# Mutating a minibinder against a bacterial protein

The target was a bacterial AMP-activated protein kinase glycogen-binding domain-containing protein.

Target sequence: MKSLMLIMLLLAALSGCASRHYVEQKTDSLVFSLQLAKATRVQFSSSTDNFVLHDTVKNSSGIWQLTVPLRSELKYFYIVDGSVYLPECRLKETDDFGSENCLYQP

Starting minibinder sequence: NDEEEDKKILKIFYEIKEFLKKLRQKVVKGEADKDILTILEKITEFLIEIAKKFSLSEEAKILINKLFIQILKIESKLSQ

Predicted complex (target, then binder):
Amino acid sequence: MKSLMLIMLLLAALSGCASRHYVEQKTDSLVFSLQLAKATRVQFSSSTDNFVLHDTVKNSSGIWQLTVPLRSELKYFYIVDGSVYLPECRLKETDDFGSENCLYQP
Amino acid sequence: NDEEEDKKILKIFYEIKEFLKKLRQKVVKGEADKDILTILEKITEFLIEIAKKFSLSEEAKILINKLFIQILKIESKLSQ
């Protein structure tokens, strides 16, 4: 019983390390993806158009996606069900207000 | 005139920017209370009324959007 519980706890901890966020570079665009199957609304905001909010679209795999024009640098964040969400992105920057955004650079 | 009006609007928006920067610092330090949500709601209502009543310059449009975004970010942090 104790050994099985320990194995279950270790498996749960390993599952928590899985990436939920990624960005794919296409020829002339960037595809932003966020894996949150239980979310009911995911919005994206970026420096592409001065942080206008855009709805993303959930695919059949529970991944929320949005395509934007290719940029050499882009600042962004998500809104998940009305709350600001900053995923585990590789780079971050701090804005004029002292809040963080994810920073995309190739 | 339109130029004088724009300068007054921009000055107000920059003053709100500085206020929100200080308010965010209080929230980060855990010094915020429930009155902050009411203050943010009133600022939001004020900004919406300005945008309805006046034709905003491009600079004012960019700035007011940054103010709305930061209000949203502060509200989100308070709910954590």
């Amino acid at each position: 019983m104790k050994s099985l519980m320990l194995i279950m706890l270790l498996l749960a901890a390993l599952s928590g390390c899985a990436s939920r966020h990624y960005v794919e570079q296409k020829t002339d665009s960037l595809v932003f993806s966020l894996q949150l199957a239980k979310a009911t609304r995911v919005q994206f905001s970026s420096s592409t158009d001065n942080f206008v909010l855009h709805d993303t679209v959930k695919n059949s795999s529970g991944i929320w996606q949005l395509t934007v024009p290719l940029r050499s640098e882009l600042k962004y964040f998500y809104i998940v069900d009305g709350s600001v969400y900053l995923p585990e992105c590789r780079l971050k920057e701090t804005d004029d207000f002292g809040s963080e955004n994810c920073l995309y650079q190739p | 005139n339109d130029e004088e009006e724009d300068k007054k609007i921009l000055k107000i928006f920059y003053e709100i920017k500085e206020f929100l920067k200080k308010l965010r610092q209080k929230v980060v330090k855990g010094e915020a209370d429930k009155d902050i949500l009411t203050i943010l709601e009133k600022i939001t209502e004020f900004l919406i009324e300005i945008a309805k009543k006046f034709s905003l310059s491009e600079e004012a449009k960019i700035l007011i959007n940054k103010l709305f975004i930061q209000i949203l970010k502060i509200e989100s942090k308070l709910s954590q």

All structures and binding outcomes here were computed predictions, not measurements.

## Candidate 1: K17W

For K17W, the model predicted impaired binding to the target. On the binder's first helix, K17 had rested against target D96 and F97 and formed a salt bridge with D96. Tryptophan still touched both but had no charge to pair with the aspartate, which probably explained the setback. The starting design remained the parent sequence.

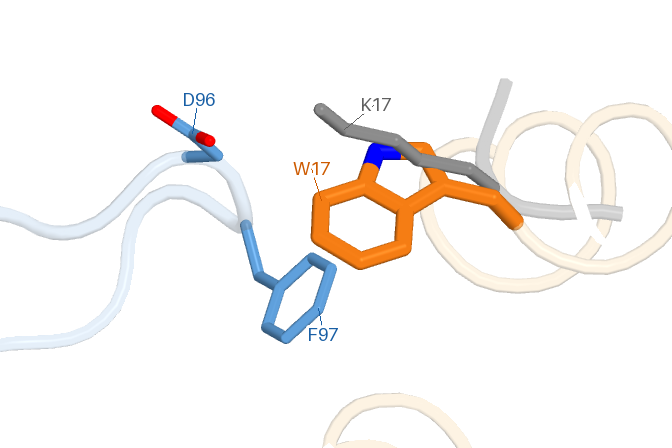
K17W beside target D96 and F97, with the old side chain in gray, the new one in orange and target residues in blue. Dashes in these pictures mark polar contacts in a single prediction; the discussion ignores those that don't recur across predictions.

## Candidate 2: S76I

Think of S76I as a predicted downgrade to binding. S76, on the binder's third helix, had touched target V84 and hydrogen-bonded to its backbone. Isoleucine, lacking a hydroxyl, lay against target G82 instead, and binder K73 lost its salt bridge to target D95. A new hydrogen bond from binder Q80 to target S83 apparently did not compensate, and the mutation was dropped.

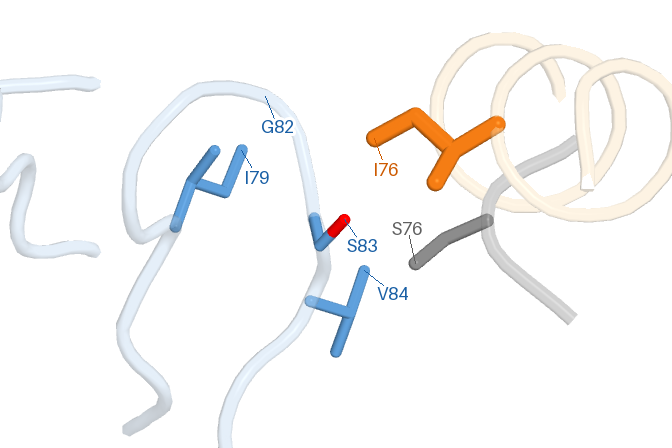
S76I with target I79, G82, S83 and V84.

## Candidate 3: I69V

Following I69V, the binder was expected to hold the target about as tightly as the parent sequence did. Valine is one carbon smaller, yet from this third-helix position it still reached the ring of target F77, suggesting that either branched side chain sufficed. The parent sequence kept I69.

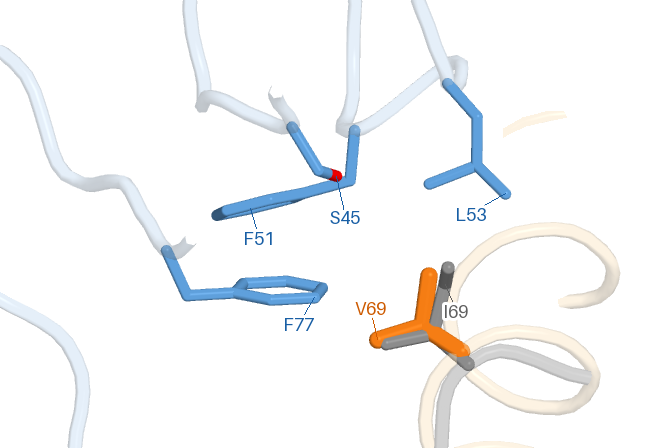
I69V among target S45, F51, L53 and F77.

## Candidate 4: S76T

Predicted binding under S76T was improved. Like serine, threonine touched target V84 and hydrogen-bonded to its backbone. Its extra methyl group may have steadied the hydroxyl against that strand. Elsewhere, binder N65 and I69 gained contacts with target F51, while binder R24 left target F97. This candidate became the parent sequence.

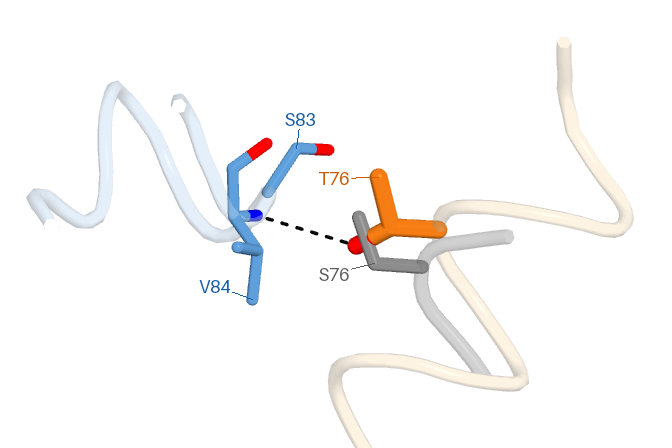
S76T next to target S83 and V84.

## Candidate 5: K73R

The K73R mutant looked like a wash in the predictions. On the third helix, arginine preserved lysine's contacts with target F77, V84 and N101. It gave up the salt bridge to target D95 but hydrogen-bonded to the backbone of target E100, plausibly an even trade. K73 stayed in the parent sequence.

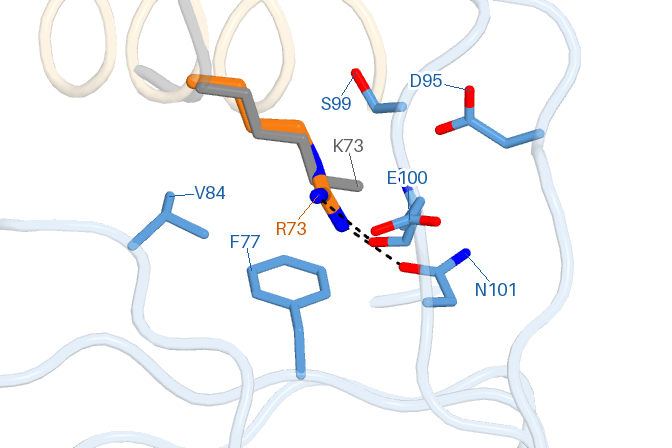
K73R with target F77, V84, D95, S99, E100 and N101.

## Candidate 6: K17M+I62T+N65T+T76W

Once K17M+I62T+N65T+T76W was introduced, the design became a far weaker binder in the model. Methionine could not form the salt bridge to target D96, and the two new threonines on the third helix lost the packing on target N50 and the backbone hydrogen bonds to N50 and F51. Binder W76 kept its bond to target V84, but binder L72 came away from target I79 and V84. No single mutation could be blamed, and none was kept.

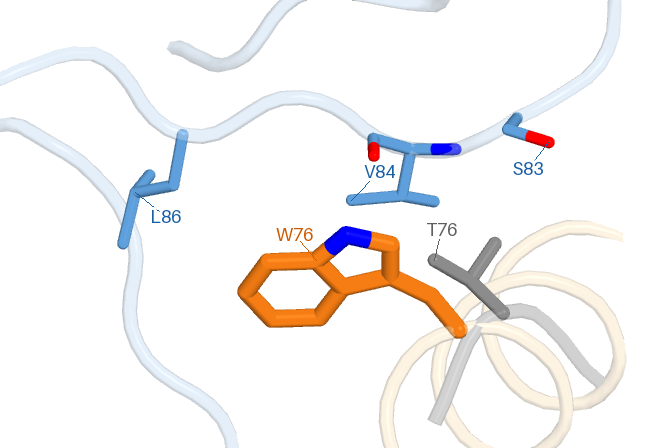
T76W near target S83, V84 and L86.

## Candidate 7: K17I+R24L+I69Q+T76F

The model's verdict on K17I+R24L+I69Q+T76F was severely impaired binding. The binder could not be placed reliably, so its new contacts were unknown. The mutations removed side chains that had made polar bonds to target D96, G98 and V84, and put a polar amide where isoleucine had met target F51 and F77. Any of these might have hurt, and the parent sequence stood.

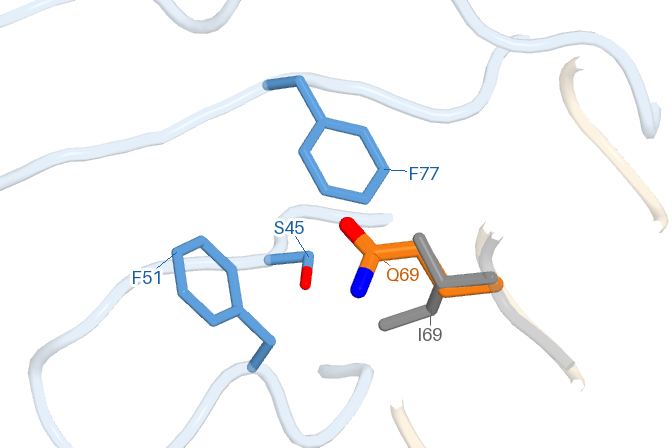
I69Q, laid onto the parent sequence's pose, with target S45, F51 and F77.

## Candidate 8: N65R

N65R amounted to a predicted upgrade to binding. Asparagine had hydrogen-bonded to the backbone of target loop residues N50 and F51. Arginine kept the N50 bond and lay along target F51 and V52, although binder I69 lost touch with F51. The longer side chain probably covered this loop better. R65 joined T76 in the parent sequence.

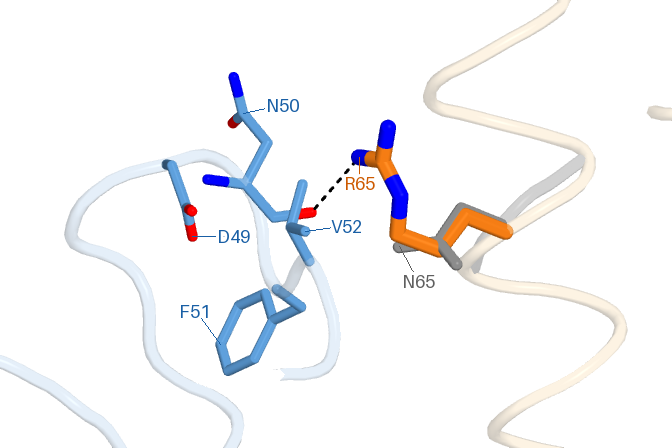
N65R alongside target D49, N50, F51 and V52.

## Candidate 9: L20A+K21I+K66Q+L67Y

Following L20A+K21I+K66Q+L67Y, the design was predicted to bind far less tightly. These first- and third-helix positions sat around target F97. Binder A20, I21 and Q66 contacted its ring, but Y67 lost the contact leucine had made, and binder R24 lost its hydrogen bond to the backbone of target G98. The reshaped pocket may have fitted the target loop poorly. All four mutations were discarded.

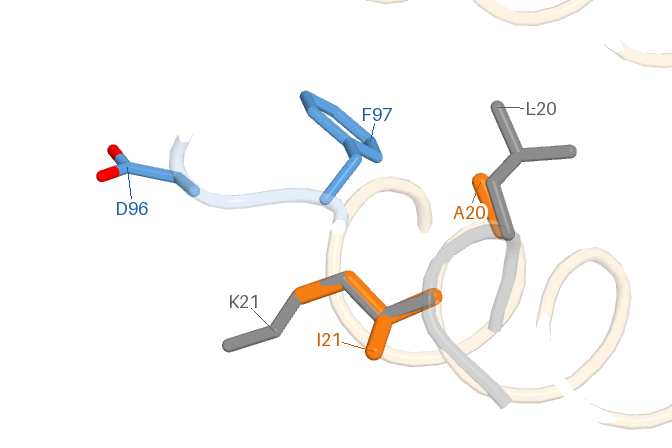
L20A+K21I beside target D96 and F97.

## Candidate 10: K17Q+R65E+I69V+T76R

Computed binding under K17Q+R65E+I69V+T76R was greatly impaired, and no trustworthy arrangement of the complex emerged. I69V had been neutral alone, so suspicion fell on the other mutations. They removed the charge facing target D96, reversed the charge beside target N50 and replaced the hydroxyl at target V84 with a long, charged side chain. The parent sequence was unchanged.

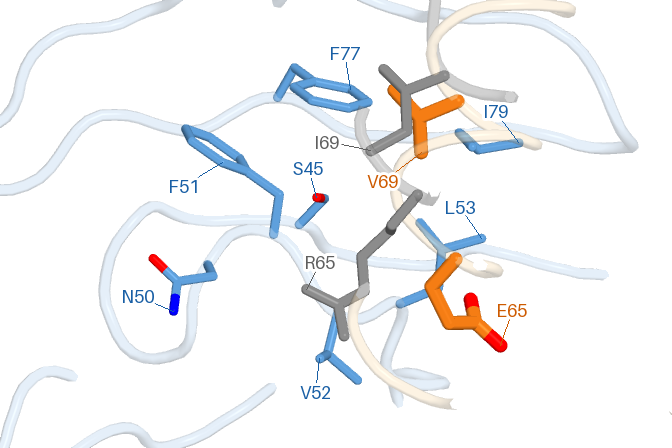
R65E+I69V with target residues including N50, F51, V52 and F77.

## Candidate 11: L72W

Frankly, the L72W mutant looked like a large step backward in the predictions. On the third helix, leucine had nestled against target strand residues I79 and V84. Tryptophan kept I79 but exchanged V84 for target L53, suggesting that its broad ring fitted this hydrophobic patch poorly. L72 was retained.

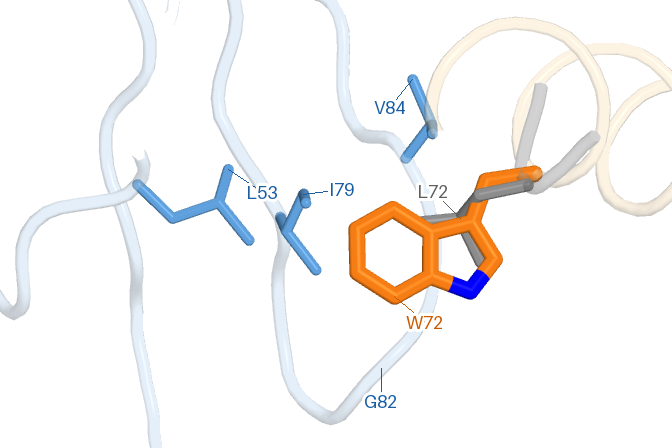
L72W among target L53, I79, G82 and V84.

## Candidate 12: I69M

With I69M introduced, the design became a much weaker predicted binder. Methionine still touched target F77 and also reached target L53, so the contacts did not explain the result. Since valine had been tolerated, this position may have favored a compact, branched side chain over a long, flexible one. The mutation was dropped.

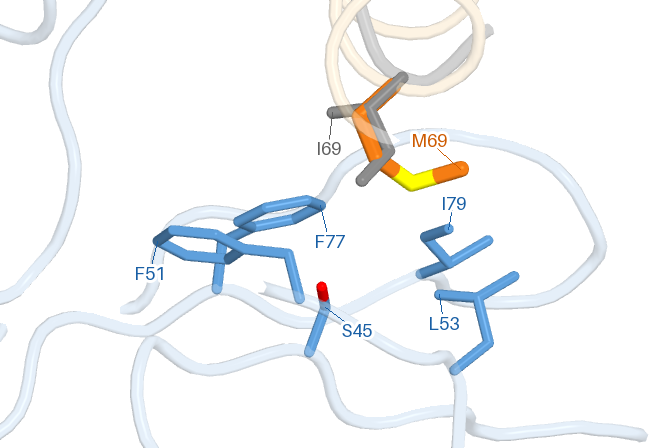
I69M with target S45, F51, L53, F77 and I79.

## Candidate 13: R24Y+I39T+T44G+L67N

For R24Y+I39T+T44G+L67N, the model predicted improved binding. On the first helix, tyrosine lay against target G98 and S99 without arginine's backbone hydrogen bond; glycine can leave room for a flat ring to approach. Binder N67 only grazed target F97, where leucine had packed, but binder K66 settled against target F51 and F97. Positions 39 and 44, on the second helix, had no lasting target contact before or after. The gain could not be assigned to one mutation, and all four entered the parent sequence.

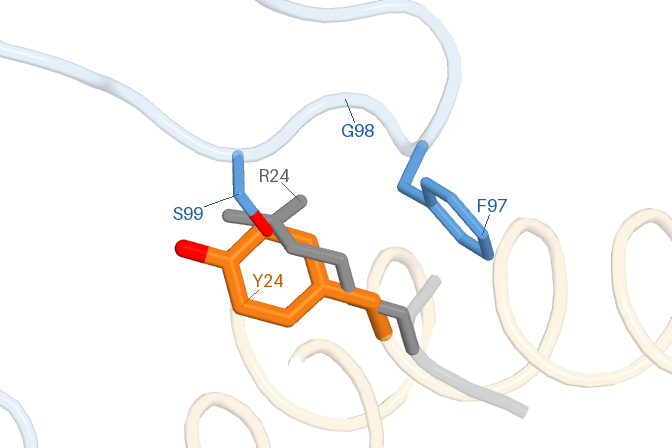
R24Y beside target F97, G98 and S99.

## Candidate 14: K8E+Y24R+I50V+T76S

Think of K8E+Y24R+I50V+T76S as a downgrade to modelled binding. Binder positions 8 and 50, on the first and second helices, did not engage the target. Binder R24 hydrogen-bonded to target G98 and S99, and binder S76 kept threonine's contacts with target V84. Apart from binder K66 leaving target F97, the contacts offered little explanation, though two previously adopted mutations had been undone. The candidate was set aside.

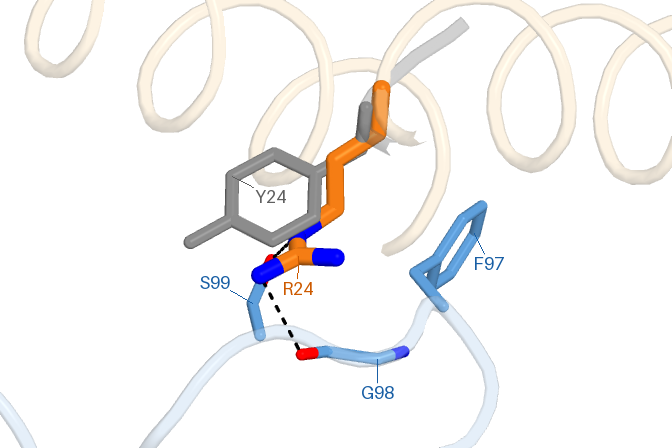
Y24R beside target F97, G98 and S99.

## Candidate 15: S55D+K66L+Q70M+K73R

Following S55D+K66L+Q70M+K73R, the binder was expected to hold the target much less tightly. Binder loop position 55 stayed clear of the interface. On the third helix, L66 no longer reached target F97, M70 lacked glutamine's hydrogen bond to target S99, and R73 again gave up the salt bridge to target D95. K73R had been neutral alone, pointing to the other mutations or their combination. None was kept.

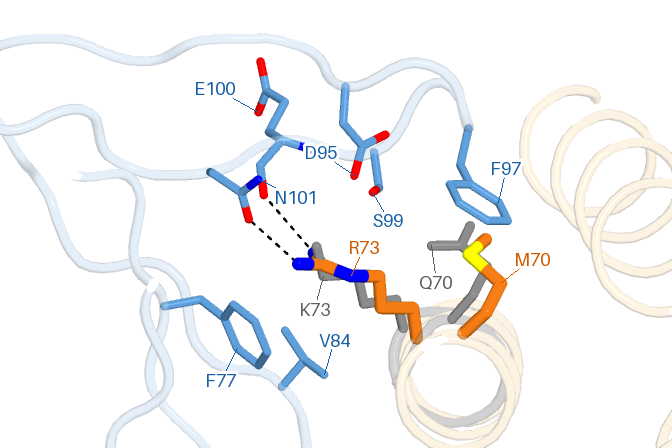
Q70M+K73R with target residues including D95, F97, S99, E100 and N101.

## Candidate 16: K17S

Predicted binding under K17S was impaired. Serine still touched target F97 but lost both the packing and the salt bridge with target D96. A small and a large uncharged replacement had now each fared worse, suggesting that lysine's charge mattered. The parent sequence kept K17.

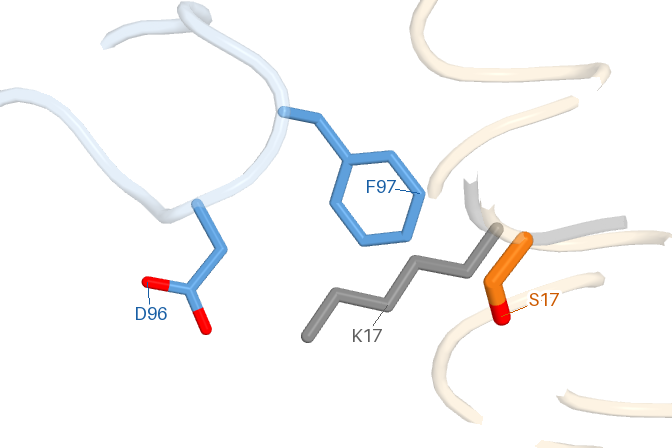
K17S next to target D96 and F97.

## The final design

Candidate 13 was the best overall, carrying R24Y+I39T+T44G+N65R+L67N+S76T relative to the start. It was predicted to bind far better than the starting design, with a confidently modelled interface.

Final sequence: NDEEEDKKILKIFYEIKEFLKKLYQKVVKGEADKDILTTLEKIGEFLIEIAKKFSLSEEAKILIRKNFIQILKIETKLSQ

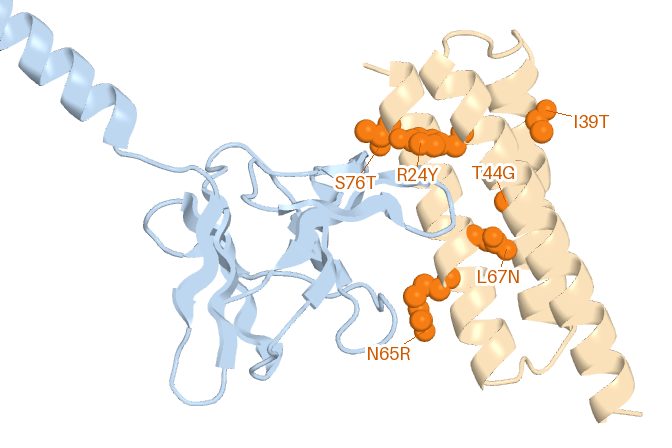
The final complex, with the target in pale blue, the binder in pale orange and side chains that differ from the start as orange spheres.

## What this target wants from a binder

Along target residues D95 to N101, the predictions favored lysines at binder positions 17 and 73 to pair with target D96 and D95, although arginine was tolerated at 73. Binder L20, K21, K66 and Q70 surrounded target F97, with Q70 also hydrogen-bonding to target S99. Binder Y24 covered target G98 and S99, but was favored only as part of a group.

On the target strands bearing F77, I79 and V84, the predictions favored modest side chains: isoleucine or valine at binder position 69, leucine at 72, and threonine at 76 with its hydroxyl for the backbone. At the target's N50 to V52 loop, they favored a long arginine at binder position 65, accompanied by I62.

The changes to avoid, by these predictions, were removing the charge at binder position 17, placing methionine at 69, tryptophan at 72 or isoleucine at 76, and stripping several polar contacts at once.